The site on the bacterial UPF0735 ACT domain-containing protein H9Q81_07875 posed a mixed chemical problem. An exposed strand edge offered backbone hydrogen bonds, while beside it lay a patch of leucine and isoleucine side chains bordered by amides and acids. A binder had to cover the nonpolar surface without leaving those polar groups short of partners. All structures and binding effects described here came from computation, and none was measured.

Target sequence: MNNKYLIVDKNIVPEYFEKVIEARDLIKNGKCTNVSEAVKIVGISRSTYYKYKDSVFLPSDNNIGKKALISMMLEDKSGALSEILNLLSSCECNIITINQNIPINGVASVVISLDVSKATTHIEDILDKLESSKYILSSRLVALG

Starting 70-residue minibinder: DDDDDDKTYTLKFPITEKSKKGGVERELNLEFQFTFIAPDEDDLEEALRYLKRNVEEIREWARDRIERLQ

This is the structural model for those sequences.
Amino acid sequence: MNNKYLIVDKNIVPEYFEKVIEARDLIKNGKCTNVSEAVKIVGISRSTYYKYKDSVFLPSDNNIGKKALISMMLEDKSGALSEILNLLSSCECNIITINQNIPINGVASVVISLDVSKATTHIEDILDKLESSKYILSSRLVALG
Amino acid sequence: DDDDDDKTYTLKFPITEKSKKGGVERELNLEFQFTFIAPDEDDLEEALRYLKRNVEEIREWARDRIERLQ
């Protein structure tokens, strides 16, 4: 699913892709009441608009293609890891990798890579949930992209 | 008694769980990686026991998770 889309420099795609996005926004924000009006304003055909309207997006439109890398320190206790996995899954994140070091003085270092494209909440809220667990001593977002 | 603690091991375990419920097939895939330093046999045995516990915990979680997906 997340491999369906590419993120590319707009200068290497047909100029009318950007115009499709503009026309869609005009209808969405109510500046235009129909497609005919919107496409006339931005300078594309109705057929071009309908061909691409569900296929081109700005990266900021949603969490498409986003991956997160979260580092955490947790207590070496049975059930601690599964609690973290359940918390992340409750936000509809898909866990891709779990990297764990052997505990030192009862503390384990864990780094988890996530697919957050379908997440039901913002990454900051996910981090807040992790910090609320009694097993987690610290957590931080290492990378989002 | 020397500096033999420079050997770092990373073990990789693909974990796959599959479920077919009501004609719907679901698959959960993830990779668990475990990194440790084991300068002697006692440290190695401890690391392997910890690894076994965590792998079992992750597999049990994955089985429970895939059955809850609808």

In the starting model, the binder's second strand paired with the target's edge from Ile96 to Ile102. The binder's helix lay alongside, with Ile58 and Trp61 over the nonpolar patch and Arg53 and Arg65 reaching target Asp76 and Glu92. Residues numbered above 70 here always belong to the target, and the rest to the binder. A script made each mutant from the parent sequence, meaning the best design up to that point.

If Arg53Val, Ile58Thr and Trp61Leu were made together, binding to the target was predicted to be far poorer. These helix positions had supplied the salt bridge to target Asp76, nonpolar contact with Leu81, Leu85, Ile95 and Ile98, and a hydrogen bond to Asn86. The mutant could not be placed reliably on the target. Removing both charge and nonpolar bulk plausibly cost too much, although the share of each change was unknown. The starting sequence remained the parent.

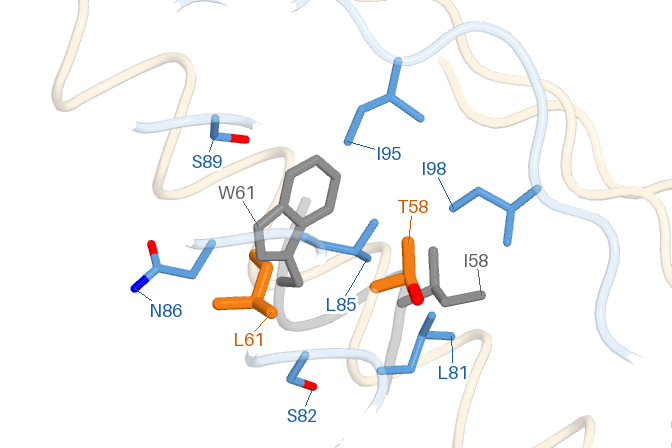
Trp61Leu and Ile58Thr near target Leu81, Leu85, Asn86, Ile95 and Ile98, with old side chains in gray, new ones in orange and target residues in blue. These views use one predicted model apiece and draw its polar contacts as dashes; the text counts only contacts that most of the models share.

In the Glu31His, Thr35Leu and Ala47Ile variant, predicted recognition of the target was poorer. Binder Glu31 and Thr35 had paired through their backbones with the target strand, and Ala47 had only grazed target Ile102. With no trustworthy model of the new complex, the contacts could not explain the loss, and the changes were dropped.

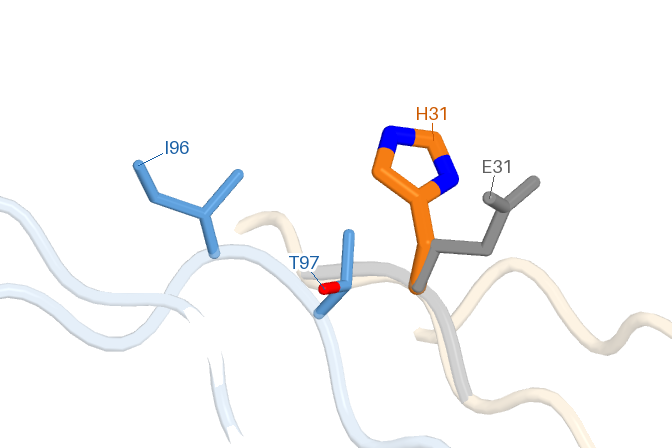
Glu31His beside target Ile96 and Thr97.

For Leu30Val, Thr35Asn and Asn54Asp, computed binding to the target was far higher, and this mutant became the parent sequence. Asn35 kept the backbone pairing of the threonine and added hydrogen bonds to target Asn99, Asn101 and the backbone of Gln100. An amide can both donate and accept, which suits such an amide-rich stretch. Val30 rested on target Ile98 where the leucine had met Ile95, while Asp54 kept the contacts with Leu81 and Gln100.

Elsewhere, binder Trp61 gained hydrogen bonds to target Ser89 and the Leu85 backbone, whereas Tyr50 moved from Gln100 toward Ile102. Asn35 seemed the likeliest source of the gain, but it was not tested alone.

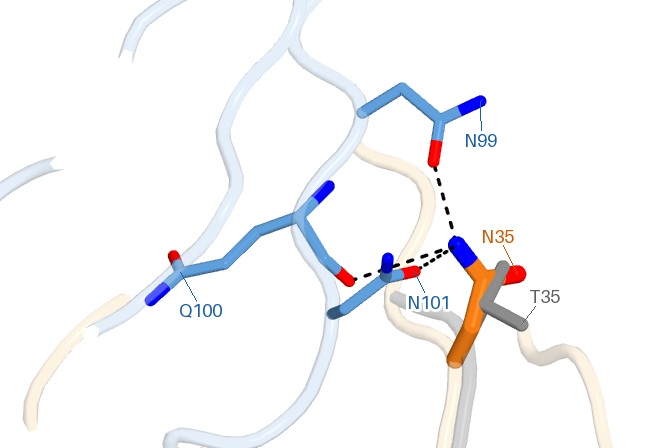
Thr35Asn with target Asn99, Gln100 and Asn101.

Next came Glu27Arg, Tyr50Val and Ile66Val. Together they helped predicted binding and were carried forward. Only position 50 had steady contact with the target. Its tyrosine had hydrogen-bonded to Asp76 and lain against Ile102 and Pro103, whereas the valine reached only Pro103. Binder Glu46 also now sat close to the like charge of target Asp76. These contacts did not explain the improvement, which could equally have involved the changes away from the interface.

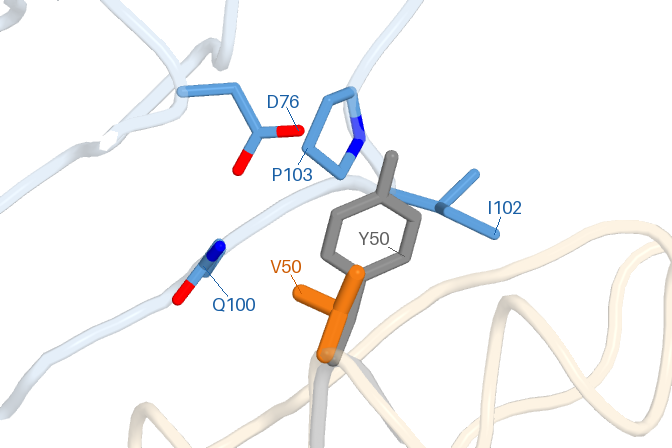
Tyr50Val among target Asp76, Gln100, Ile102 and Pro103.

Modeling suggested that, upon Asp4Gly, Gly22Asp and Asn29Asp, the binder retained about the same affinity for the target. Loop positions 4 and 22 had no lasting target contact, and position 29 only brushed target Ile95 as either amide or acid. Moving charge around this periphery seemed to matter little, and the parent sequence was kept.

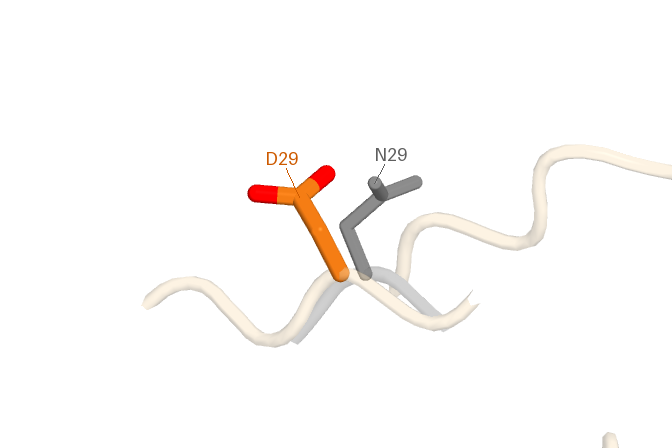
Asn29Asp, with no target residue close enough to be drawn.

If Phe32Tyr, Phe36Tyr and Arg53Glu were introduced, binding was expected to be far poorer. Glu53 replaced the salt bridge to target Asp76 with an acid facing an acid. On the binder strand, Tyr32 still met target Ile98 but no longer Gln100, and Tyr36 stayed against Ile102. Repulsion was a reasonable explanation, though a hydroxyl at position 32 may also have been hard to accommodate. The mutant was discarded.

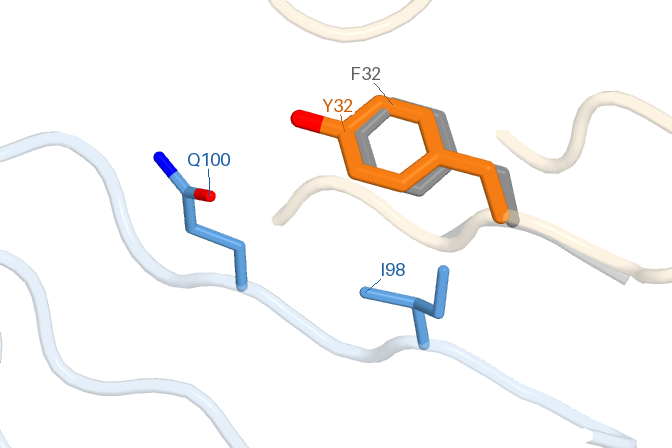
Phe32Tyr beside target Ile98 and Gln100.

In the Phe32Leu and Arg53Glu variant, modeled recognition of the target was far poorer. This time Glu53 had no steady target partner, so the loss did not seem to require close repulsion. The salt bridge to Asp76 and the contact with Ser78 were simply gone. Leu32, like the tyrosine, held target Ile98 but lost Gln100. Either change could have been responsible, and neither was kept.

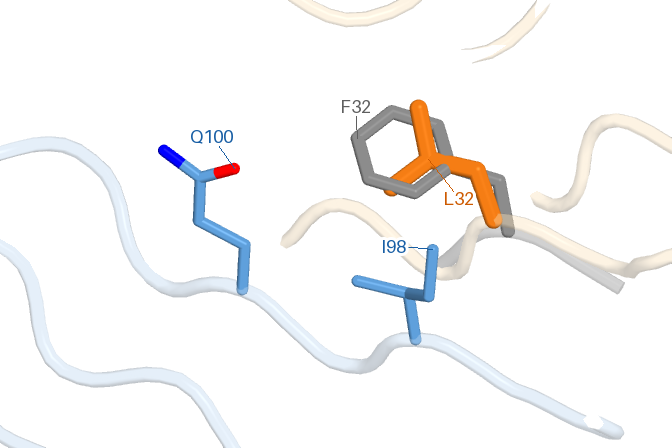
Phe32Leu beside target Ile98 and Gln100.

For Thr8Ser, Asp54Asn and Asp64Ala, predicted binding was steady, and the parent sequence stayed in place. Positions 8 and 64 lay outside the interface. Asn54 touched target Leu81 and hydrogen-bonded to Gln100 just as the aspartate had. This suggested that the charge at position 54 was unimportant, and that the earlier large gain owed more to Asn35 or Val30.

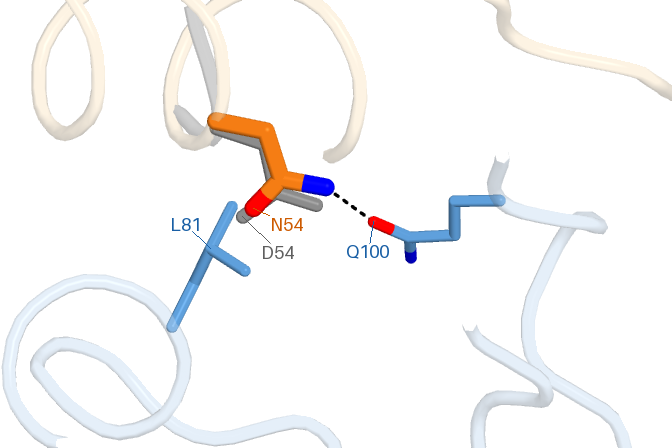
Asp54Asn with target Leu81 and Gln100.

The next mutant combined Glu31Lys and Phe34Gln. It hurt predicted binding severely and was set aside. Lys31 preserved the backbone pairing and the contact with target Thr97. Gln34 made a hydrogen bond to target Gln100 but gave up the ring's packing against Gln100 and Ile102. Although binder Ala47 and Val50 closed in on Ile102, they apparently could not stand in for the aromatic surface. A cost from the charge reversal at position 31 could not be excluded.

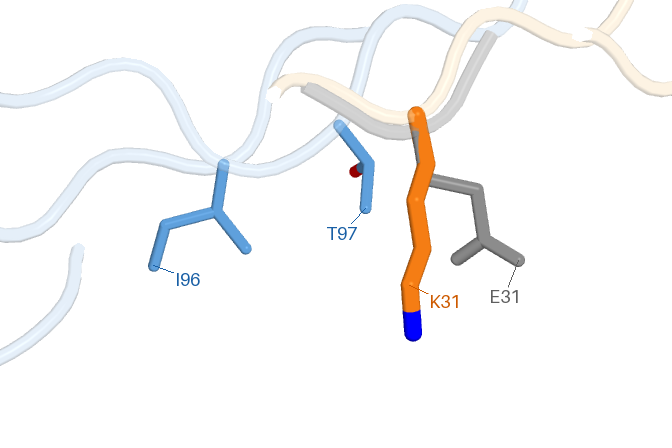
Glu31Lys beside target Ile96 and Thr97.

Modeling suggested that, upon Phe32Ala and Arg53His, the binder lost much of its affinity. Ala32 scarcely reached target Ile98, and His53, shorter than arginine and mostly neutral, held neither Asp76 nor Ser78. Binder Phe34 also lost target Ile102, and Asn35 lost its bond to Asn99, as though the neighboring strand contacts had loosened. The parent sequence was retained.

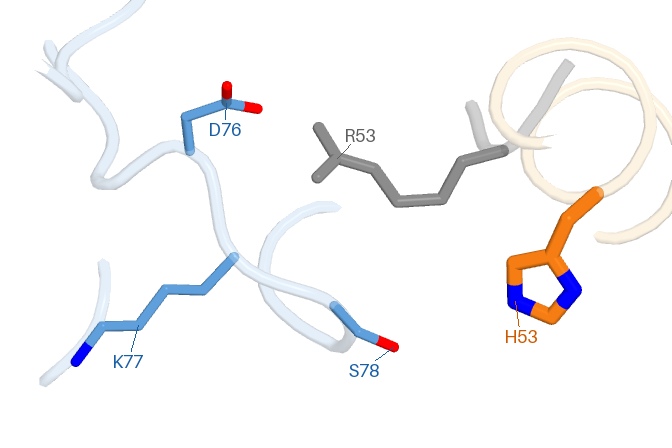
Arg53His near target Asp76, Lys77 and Ser78.

If Ile37Gln, Arg53Tyr and Glu57Met were made, binding was predicted to be far poorer. Position 37 remained marginal, but Tyr53 could not form the salt bridge to target Asp76. Glu57 had hydrogen-bonded to the backbone of target Gly79 and Ser82 at the start of a helix, where exposed NH groups generally welcome a carboxylate. Met57 merely leaned on Ser82. The loss of these polar anchors probably accounted for the result, and the changes were dropped.

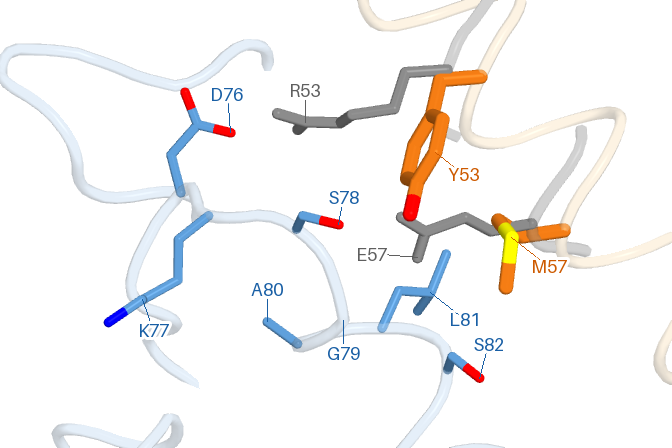
Glu57Met and Arg53Tyr along the target segment from Asp76 to Ser82.

In the Glu31Lys, Phe32Leu and Ala47Glu variant, computed recognition was far poorer. No dependable bound arrangement emerged, so the new contacts were unknown. The mutant removed the ring that had covered target Ile98 and Gln100, reversed a charge beside Thr97 and put an acid near nonpolar Ile102. Any of these might have contributed, and none was carried forward.

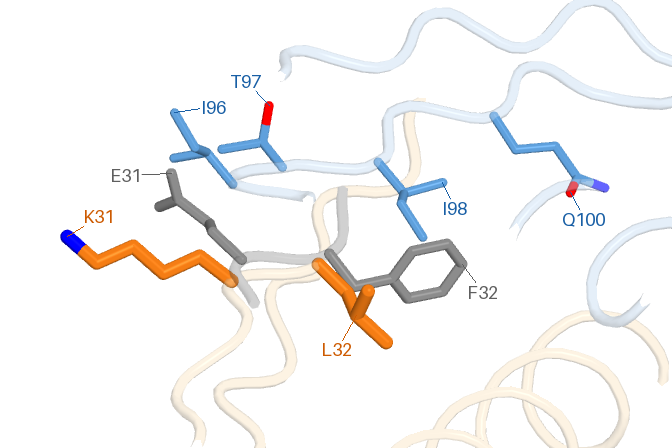
Glu31Lys and Phe32Leu with target Ile96, Thr97, Ile98 and Gln100.

For Glu17Ala and Glu46Tyr, predicted binding was higher, and the mutant became the parent sequence. Where Glu46 had held a negative charge near target Asp76, Tyr46 hydrogen-bonded to that acid and laid its ring against Ile102 and Pro103. These were the same partners that Tyr50 had once engaged, now reached from a helical turn away. Position 17 had no steady target contact, so Tyr46 was the more plausible contributor, although the changes were not separated.

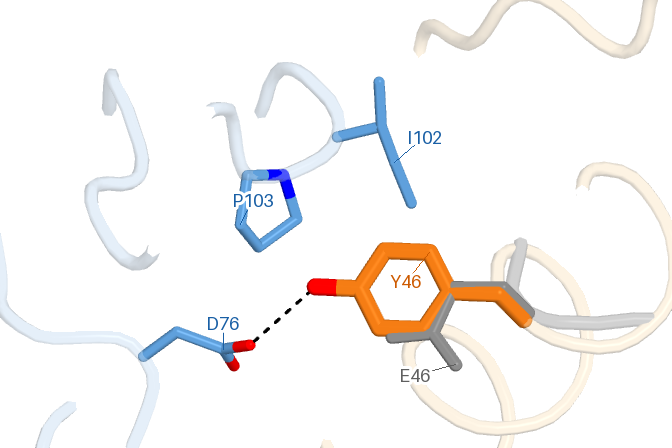
Glu46Tyr with target Asp76, Ile102 and Pro103.

Then came Val30Tyr, Asp54Met and Glu57Asn. They hurt modeled binding greatly and were not kept. Tyr30 only skimmed the target where valine had fitted against Ile95 and Ile98. Met54 touched Gln100 without hydrogen-bonding to it and lost Leu81. The shorter, neutral Asn57 gave up the bonds to the backbone of target Gly79, Leu81 and Ser82. Binder Tyr46 also lost its bond to Asp76, leaving the disruption too widespread to assign to one change.

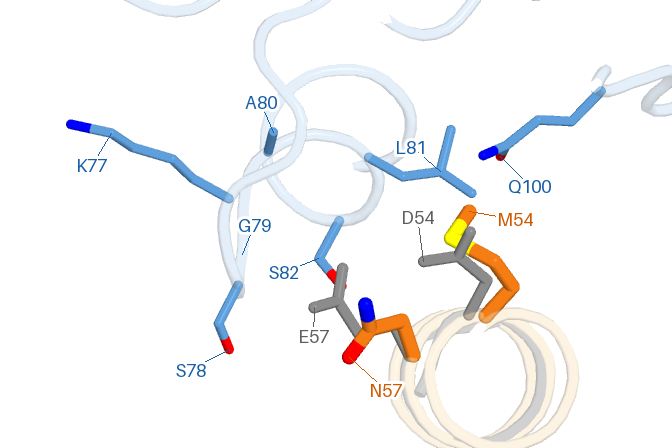
Glu57Asn and Asp54Met near target Gly79, Leu81, Ser82 and Gln100.

Modeling suggested that, upon Ile58Val and Gln70Asn, the binder retained its affinity. Val58, one carbon smaller, lost target Leu85 but still met Leu81 and Ile98, and terminal position 70 stayed clear of the target. Slight trimming seemed tolerable while the side chain remained nonpolar. The parent sequence was unchanged.

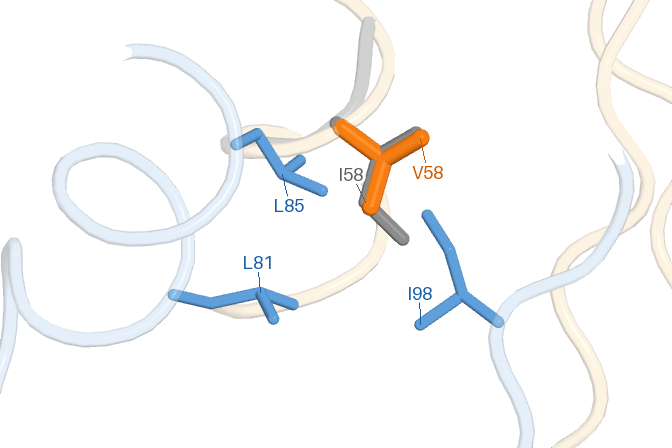
Ile58Val among target Leu81, Leu85 and Ile98.

If Glu31Thr and Ile58Val were combined, binding was expected to be comparable. Thr31 lost the contact with target Thr97 but kept the backbone bonds to Ile96 and Ile98, consistent with a position that worked mainly through its main chain. Val58 again gave up Leu85 with no evident penalty. The mutant did not displace the parent sequence.

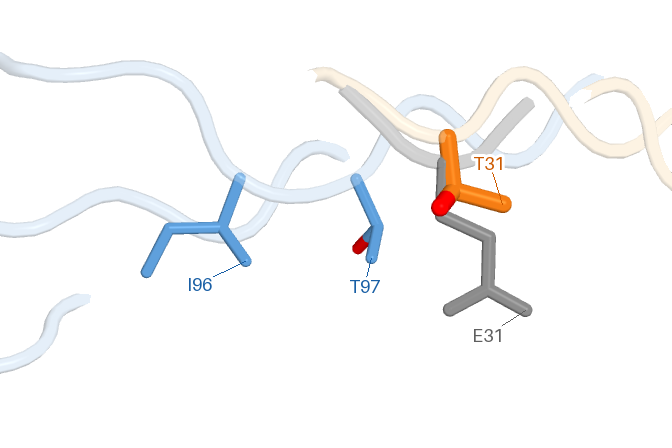
Glu31Thr beside target Ile96 and Thr97.

The best design overall carried Glu17Ala, Glu27Arg, Leu30Val, Thr35Asn, Glu46Tyr, Tyr50Val, Asn54Asp and Ile66Val. It was predicted to bind far better than the start, with a confidently modeled interface.

Final sequence: DDDDDDKTYTLKFPITAKSKKGGVERRLNVEFQFNFIAPDEDDLEYALRVLKRDVEEIREWARDRVERLQ

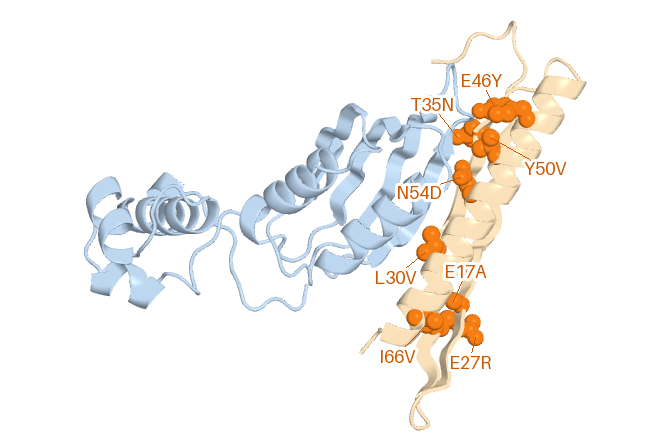
The whole final complex, with the target in pale blue, the binder in pale orange and side chains that differ from the start as orange spheres.

Taken together, the predictions favored a binder strand paired through positions 31, 33 and 35 with the target's edge, carrying an asparagine at 35 for target Asn99 and Asn101. They favored nonpolar cover for the target's leucines and isoleucines from Val30, Phe32, Phe34, Phe36 and Trp61, with isoleucine or valine at 58. On the binder helix, the preferred polar groups were Tyr46 and Arg53 for target Asp76, aspartate or asparagine at 54 for Gln100, and Glu57 for the backbone at the start of the target helix. Arg65 paired with target Glu92 but was never varied.

The predictions disfavored acids near target Asp76, replacement of Phe32 or Phe34, loss of the polar anchors at 53, 54 and 57, and shrinking Ile58 and Trp61 together. Because every mutant carried several changes, these preferences were firmer for the combinations than for any single residue.